Designing a minibinder against alkyl hydroperoxide reductase AhpD

Our target is the bacterial protein AhpD: MNIDSIRERLPDTAKDIRLNLGNVSRSEHLSERQLWGTLVATALAVRCPELAAAIDAEAAEHLSEADLQLAKSVATTMAMNNVYYRFVHLLGKPEYSQLPARLRMQALGGPEEGKLDRELWALAVSAVNGCGMCVQAHEAVLAAGGVSSLQIQDAVRIAATVSAAATALTSCAASPSTN

Our starting binder has 75 residues: GELSVEELYEIFKKAYAEYKRLKKKLAKALKKKGGDDEEIEDLRSEVEEAKFNAFFAFRYFMEALQEEEERRRRR

Here is the predicted structure of the unmutated complex.
């Protein structure tokens, strides 16, 4: 199972997404770890098990098991943080940002080595989940660390394509026995 | 109530100082031989939360500063 098997199942109404998915694993600006970690994290974030399984299987050829699990931990933790910090932002009251969250988020923090890759994965997941303040917070860290706008744009292009693929597969799931 | 630009700036300074304090504490804990993994995990979680808090405080301060500038131009 791989990304191409997903592409083959997309209907003609999603032709643009089928084409975009064909290029999703190609990037001039992302390292292997950045690219495949973004794919793994965003595939989990869109909550489409079939898509996640295909991406995980292909990502295993490019990532260590440790990095594959780390990308999933980042996506899981950001699923929580994207809800919580979107709440804080939408209220717009500083009082709520001063209250302790009482939520554990240690998976985002790790050794200084590889920190920017985790931040990039977190930004991409935040884009999928629509937490604008989280996107801005992670971008600030990435920019300060020297990650380029082109690298960030590539990660978000992956997030957008993965999200659209998940939506298109929902169309196929509604008619799984059609020929 | 609504907070002044000066009050929001003070809140930002405190949030940023707390973030820096926790980062130093984490760095110290990481340098200890036989470091406590649970302590390190707790500190990493606190650092991440403090980072978000400082960023939010900064944004609230900047938004209030921009609104004050707009009010002065309209007079």
């Amino acid at each position: 199972m791989n990304i191409d098997s997903i592409r083959e199942r997309l209907p003609d109404t999603a032709k643009d997404i089928r084409l975009n998915l064909g290029n999703v694993s190609r990037s001039e600006h992302l390292s292997e770890r950045q690219l495949w970690g973004t794919l793994v994290a965003t595939a989990l974030a869109v909550r489409c098990p079939e898509l996640a399984a295909a991406i995980d299987a292909e990502a295993a050829e490019h990532l260590s098991e440790a990095d594959l699990q780390l990308a999933k931990s980042v996506a899981t933790t950001m699923a929580m943080n994207n809800v919580y910090y979107r709440f804080v932002h939408l209220l717009g009251k500083p009082e709520y940002s001063q209250l302790p969250a009482r939520l554990r988020m240690q998976a985002l923090g790790g050794p200084e080595e590889g920190k920017l890759d985790r931040e990039l994965w977190a930004l991409a997941v935040s884009a999928v989940n629509g937490c604008g303040m989280c996107v801005q917070a992670h971008e600030a860290v990435l920019a300060a660390g020297g990650v380029s706008s082109l690298q960030i744009q590539d990660a978000v292009r992956i997030a957008a394509t993965v999200s659209a693929a998940a939506t298109a597969l929902t169309s196929c799931a509604a008619s799984p026995s059609t020929n | 109530g609504e907070l002044s630009v000066e009050e929001l700036y003070e809140i930002f300074k405190k949030a940023y100082a707390e973030y820096k304090r926790l980062k130093k504490k984490l760095a110290k804990a990481l340098k200890k031989k036989g470091g406590d993994d649970e302590e390190i995990e707790d500190l990493r979680s606190e650092v991440e939360e403090a980072k978000f808090n400082a960023f939010f405080a900064f944004r609230y301060f900047m938004e209030a500063l921009q609104e004050e500038e707009e009010r002065r131009r309209r007079r």

The site on AhpD includes a helical patch around Tyr85, Val88 and Pro94, a mostly looped stretch from Leu99 to Pro111, and further helical surface carrying Lys115, Glu119 and Met133 through Val141. The binder meets it mainly with its second helix.

Every structure and binding outcome here is predicted by modeling, not measured. We build each variant on the best design so far, which we call the template.

1. Against the template, Arg44Phe with Glu48Met and Phe52Leu likely loses on binding, and by a lot. Phe44 spreads over the target's Gly109 to Pro111, and Met48 keeps the old packing while removing a negative charge near the target's Glu119. Leu52 holds the target's Tyr85 but loses Cys134 and Ala137. That loss may contribute, but we cannot separate the three substitutions.

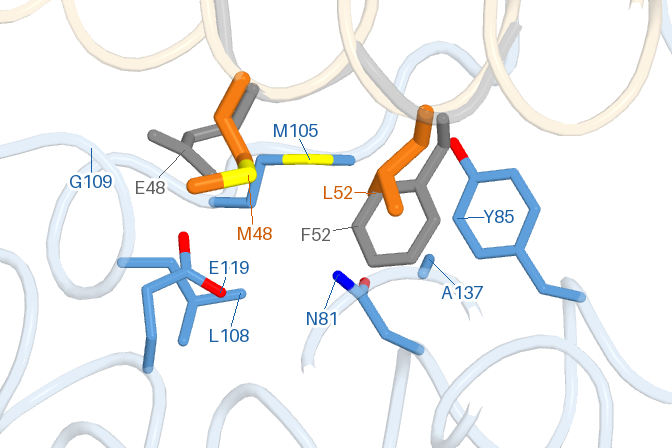
Glu48Met and Phe52Leu near Tyr85, Met105 and Ala137, with old side chains gray, new ones orange and target residues blue. Only one of the repeated predictions is pictured each time, with dashes for its possible hydrogen bonds; the text goes by what most predictions agree on, which may be fewer bonds.

2. Glu41Val with Phe55Trp versus the template: predicted weaker. Val41 gives up a salt bridge to the target's Arg104, while Trp55 reaches the target's Ala140 and hydrogen-bonds to its Met133 backbone. New contacts, then, need not add up to a better design.

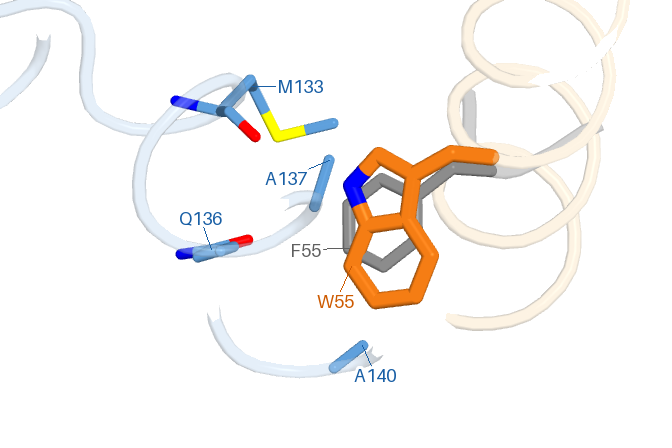
Phe55Trp beside the target's Met133, Gln136, Ala137 and Ala140.

3. The predicted verdict on Glu49Pro, Phe52Thr and Tyr60Phe is greatly reduced binding. The binder cannot be placed reliably, so we have no new contacts to read. Proline lacks the backbone hydrogen that a helix needs, and at position 49 it plausibly distorts the main binding helix.

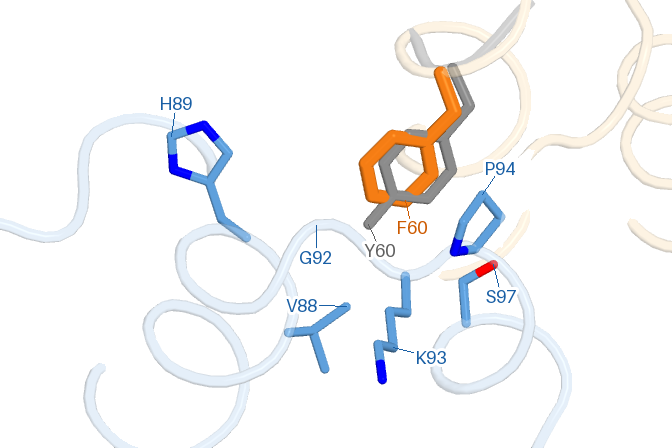
Tyr60Phe with the target's Val88, Gly92 and Pro94.

4. Consider Leu3Tyr with Tyr60Phe. Predicted affinity rises, and this becomes our template. Tyr3, like the leucine, rests on the target's Pro94. Phe60 loses the hydrogen bond to the target's Val88 backbone but adds packing against Val88, Lys93 and Ser97. This patch may prefer a nonpolar ring, although either substitution could carry the gain.

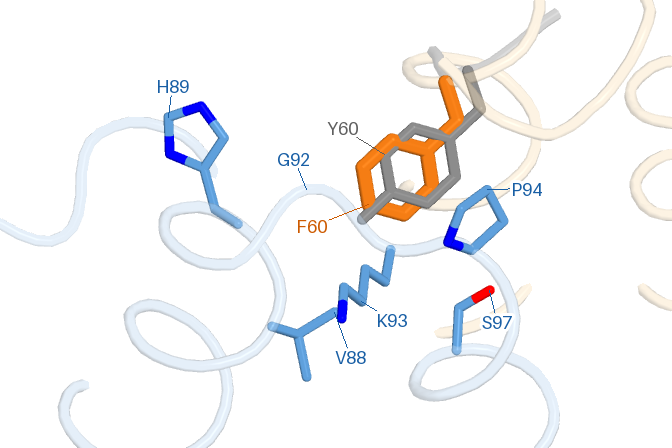
Tyr60Phe among the target's Val88, Lys93, Pro94 and Ser97.

5. Against the template, Ile11Ala with Asn53Ser likely ties, so we keep neither. In the first helix, Ala11 only grazes the target's Gln98, where isoleucine packs, and position 53 makes little contact either way. Neither original side chain seems essential.

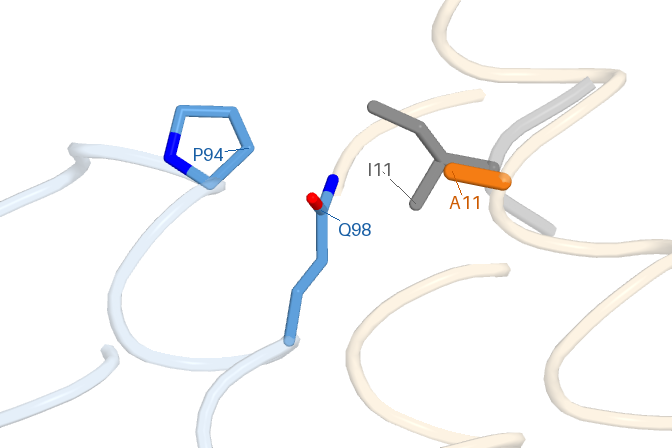
Ile11Ala near the target's Pro94 and Gln98.

6. Tyr3Gly, Glu41Arg and Phe52Leu versus the template: weaker in the model. Gly3 lets go of the target's Pro94, Arg41 cannot pair with its Arg104, and Leu52 falls short of its Ala137 and His138. Any of these losses could contribute.

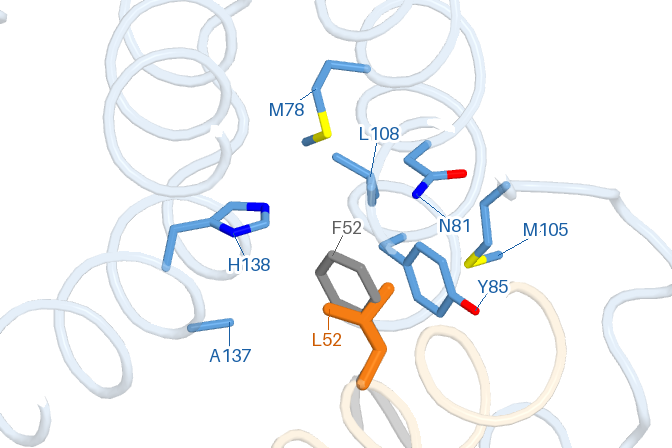
Phe52Leu with the target's Tyr85, Ala137 and His138.

7. The computed verdict on Ile11Met, Arg44Gln and Lys51Arg is improved binding, and we carry all three forward. Met11 reaches the target's Pro94 as well as Gln98. Gln44 trades some loop packing for a hydrogen bond to the target's Gln106. Arg51 keeps the salt bridge to the target's Glu119, though it approaches the positive Lys115, which now pairs with the binder's Glu48. The gain may be shared among these contacts.

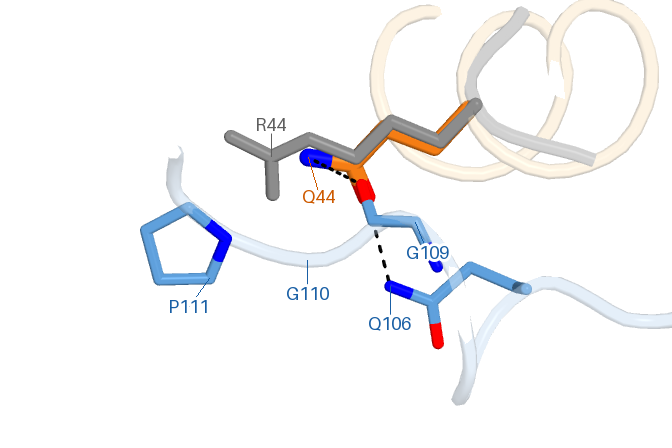
Arg44Gln beside the target's Gln106 and Gly110.

8. Consider Ser45Phe with Arg59Asn. Expected affinity falls sharply relative to the template. Ser45 hydrogen-bonds to the target's Met105 backbone, whereas phenylalanine cannot and lies against Arg102 to Arg104 instead. The binder's Glu41 loses its salt bridge, and Asn59 misses the hydrogen bond to the target's Gln136. A bulky ring at 45 probably upsets the fit against the loop.

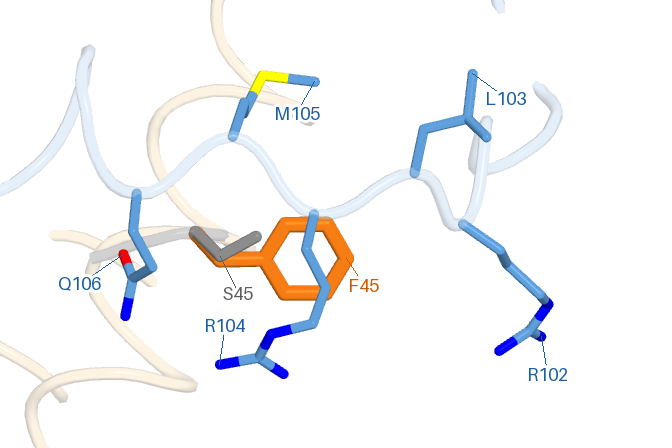
Ser45Phe along the target's Arg102 to Gln106.

9. Against the template, Glu41Gln with Glu48Asp and Phe56Ile likely loses heavily. The first two substitutions drop the salt bridges to the target's Arg104 and Lys115. Ile56 stays on the target's Tyr85, Val88 and Met133 but exchanges His89 for Ser97. Hydrogen bonds gained elsewhere apparently fail to compensate.

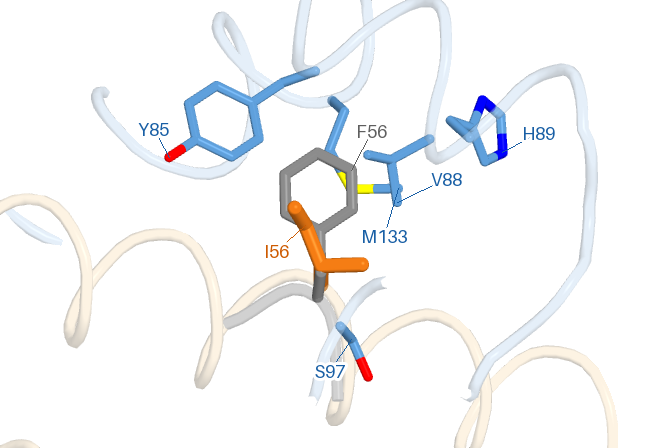
Phe56Ile among the target's Tyr85, Val88, His89 and Met133.

10. Ala15Ser, Glu46Asp and Arg59Leu versus the template: predicted equivalent, so the template stays. Ser15 gains a hydrogen bond to the target's Gln98, and position 46 remains out of steady contact. Leu59 keeps the target's Met133 but loses the bond to Gln136, which seems dispensable or else is offset.

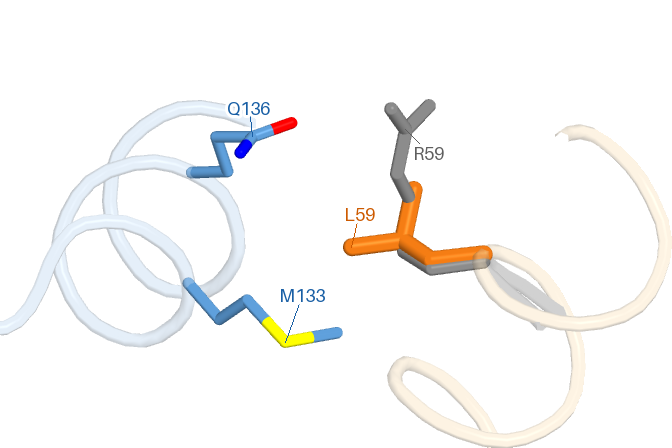
Arg59Leu beside the target's Met133 and Gln136.

11. The modeled verdict on Asp42Asn, Arg51Met and Arg59Leu is reduced binding. Asn42 turns a salt bridge with the target's Arg104 into a hydrogen bond, and Met51 keeps the target's Val141 but loses Glu119. Since Leu59 is tolerated in variant 10, the two lost charge pairs are the likelier cause.

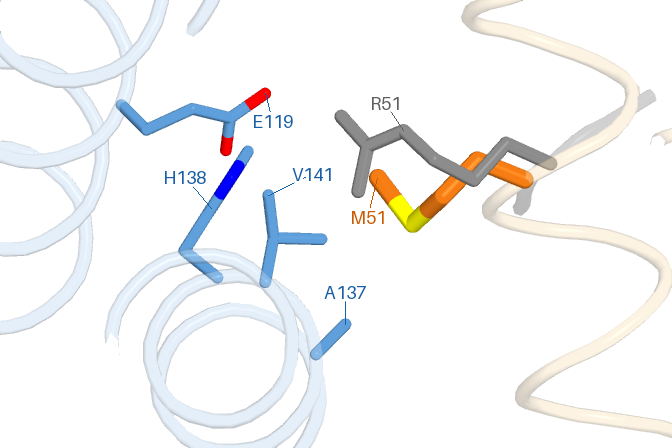
Arg51Met near the target's Glu119 and Val141.

12. Consider Glu49Ala with Phe60Met. Predicted affinity is about level with the template, which we keep. Ala49 retains only the target's Met105, losing a backbone hydrogen bond to Ala101, and Met60 retains only its Lys93 and Pro94. New hydrogen bonds from the binder's Tyr3 and Met11 may balance this.

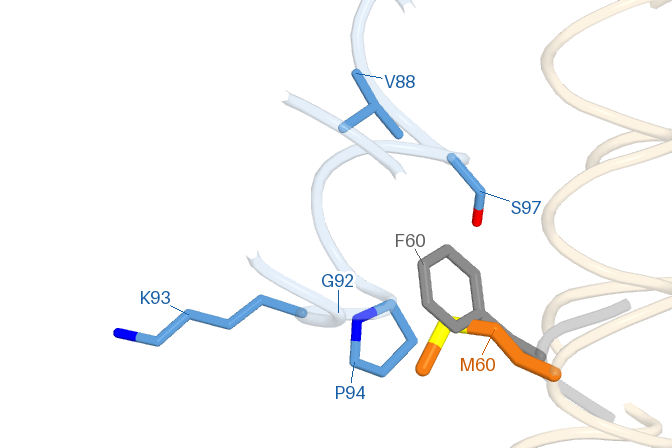
Phe60Met beside the target's Lys93 and Pro94.

13. Against the template, Ser45Val with Glu49Met and Phe56Trp likely loses by a wide margin. No trustworthy arrangement of the complex emerges, so contacts cannot explain this. We can only suspect the missing hydroxyl at 45 or crowding at 56.

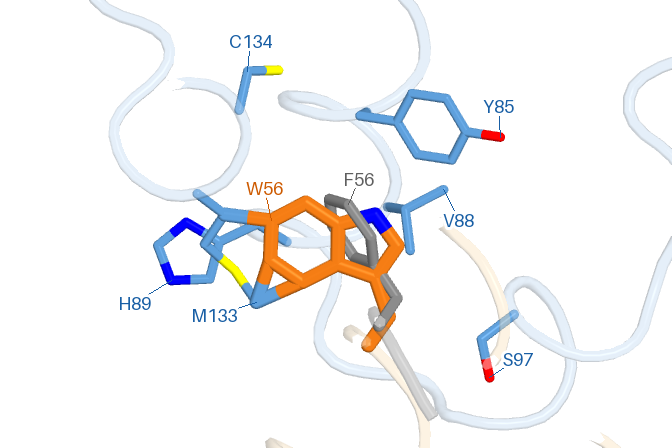
Phe56Trp with the target's Tyr85, Val88, His89 and Met133.

14. Tyr3Phe with Phe56Asn versus the template: computed to be weaker. Phe3 still covers the target's Pro94, but Asn56 leaves the target's Tyr85, Val88, His89 and Met133 and touches only Ser97. A small polar side chain seems poorly suited to this largely hydrophobic patch.

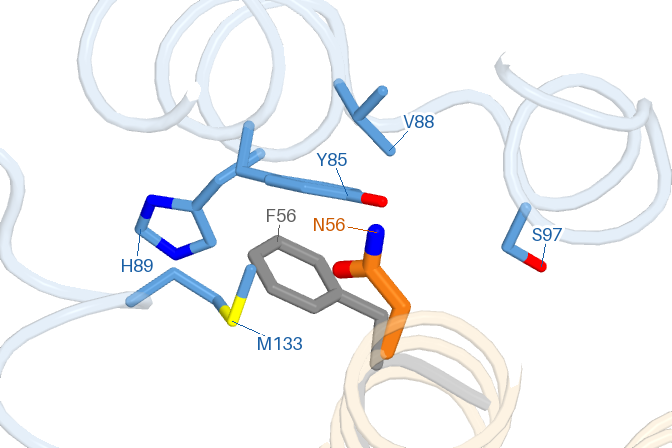
Phe56Asn near the target's Tyr85, Val88 and Ser97.

15. The predicted verdict on Phe52Leu with Phe56His is essentially unchanged binding, and we adopt neither. The His56 ring preserves packing on the target's Tyr85, Val88 and Met133. Leu52 again touches only Tyr85, so this tie cautions us against blaming it alone for variants 1 and 6. Hydrogen bonds gained elsewhere may help here.

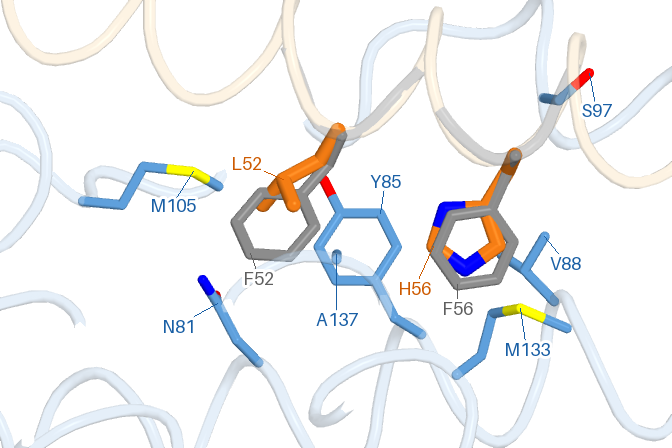
Phe56His and Phe52Leu around the target's Tyr85, Val88 and Met133.

16. Consider Leu8Ala, Asp42Leu and Arg59Gln. Modeled affinity drops below the template's. Ala8 no longer reaches the target's Pro94, and Gln59 lacks the bond to its Gln136. The target's Arg104 loses its salt bridges to both binder positions 41 and 42, and leaving that charge unpaired may be costly.

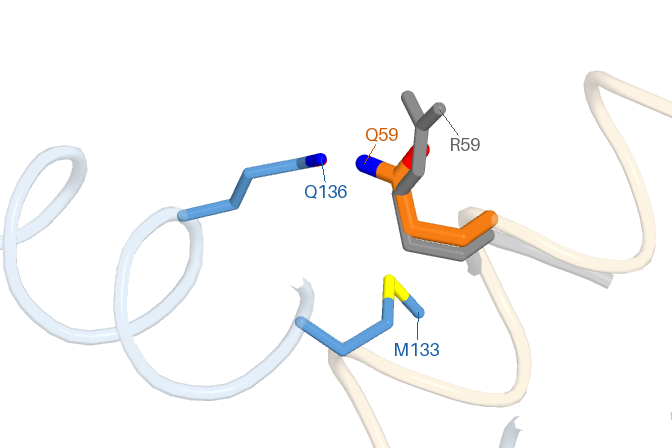
Arg59Gln beside the target's Met133 and Gln136.

17. Against the template, Glu41Ala with Gln44Tyr and Glu48Met likely wins, and we keep all three. Ala41 gives up its salt bridge, but the binder's Asp42 still pairs with the target's Arg104. Tyr44 drops the bond to the target's Gln106, lies over Gly109 and Gly110, and hydrogen-bonds to the Gly110 backbone. Glycines leave the backbone exposed, which may suit a flat ring. Met48 stays on the target's Met105 and Leu108, shedding both the attraction to Lys115 and the repulsion from Glu119. Met48 also appears in the much weaker variant 1, so it is no guarantee by itself.

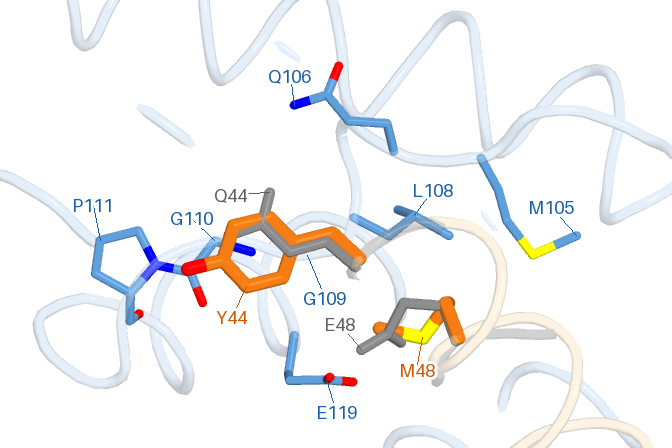
Glu48Met and Gln44Tyr with the target's Met105, Leu108, Gly109 and Gly110.

Variant 17 is our best design, predicted to bind far better than the start. It carries Leu3Tyr, Ile11Met, Glu41Ala, Arg44Tyr, Glu48Met, Lys51Arg and Tyr60Phe.

Here is its sequence: GEYSVEELYEMFKKAYAEYKRLKKKLAKALKKKGGDDEEIADLYSEVMEARFNAFFAFRFFMEALQEEEERRRRR

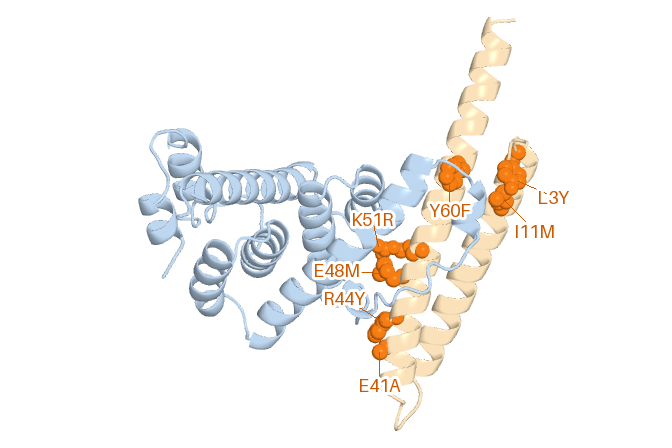
The final complex, with the target pale blue, the binder pale orange and side chains that differ from the start as orange spheres.

So what does AhpD want? Our substitutions come in groups, so each preference is an inference. Around the target's Pro94, the predictions favor broad packing from the binder's Tyr3, Leu8, Met11 and Phe60. Along the target's loop, they favor tyrosine at 44, a small hydrogen-bonding serine at 45 and methionine at 48. They also favor two charge pairs, binder Asp42 with target Arg104 and binder Arg51 with target Glu119, while the acid at 41 can go. Beside the target's Tyr85, they favor a hydrophobic residue at 52 and a ring the size of phenylalanine or histidine at 56. They lean against bulk at 45, proline within the binding helix, a small polar residue at 56, and removing the charges at 42 and 51.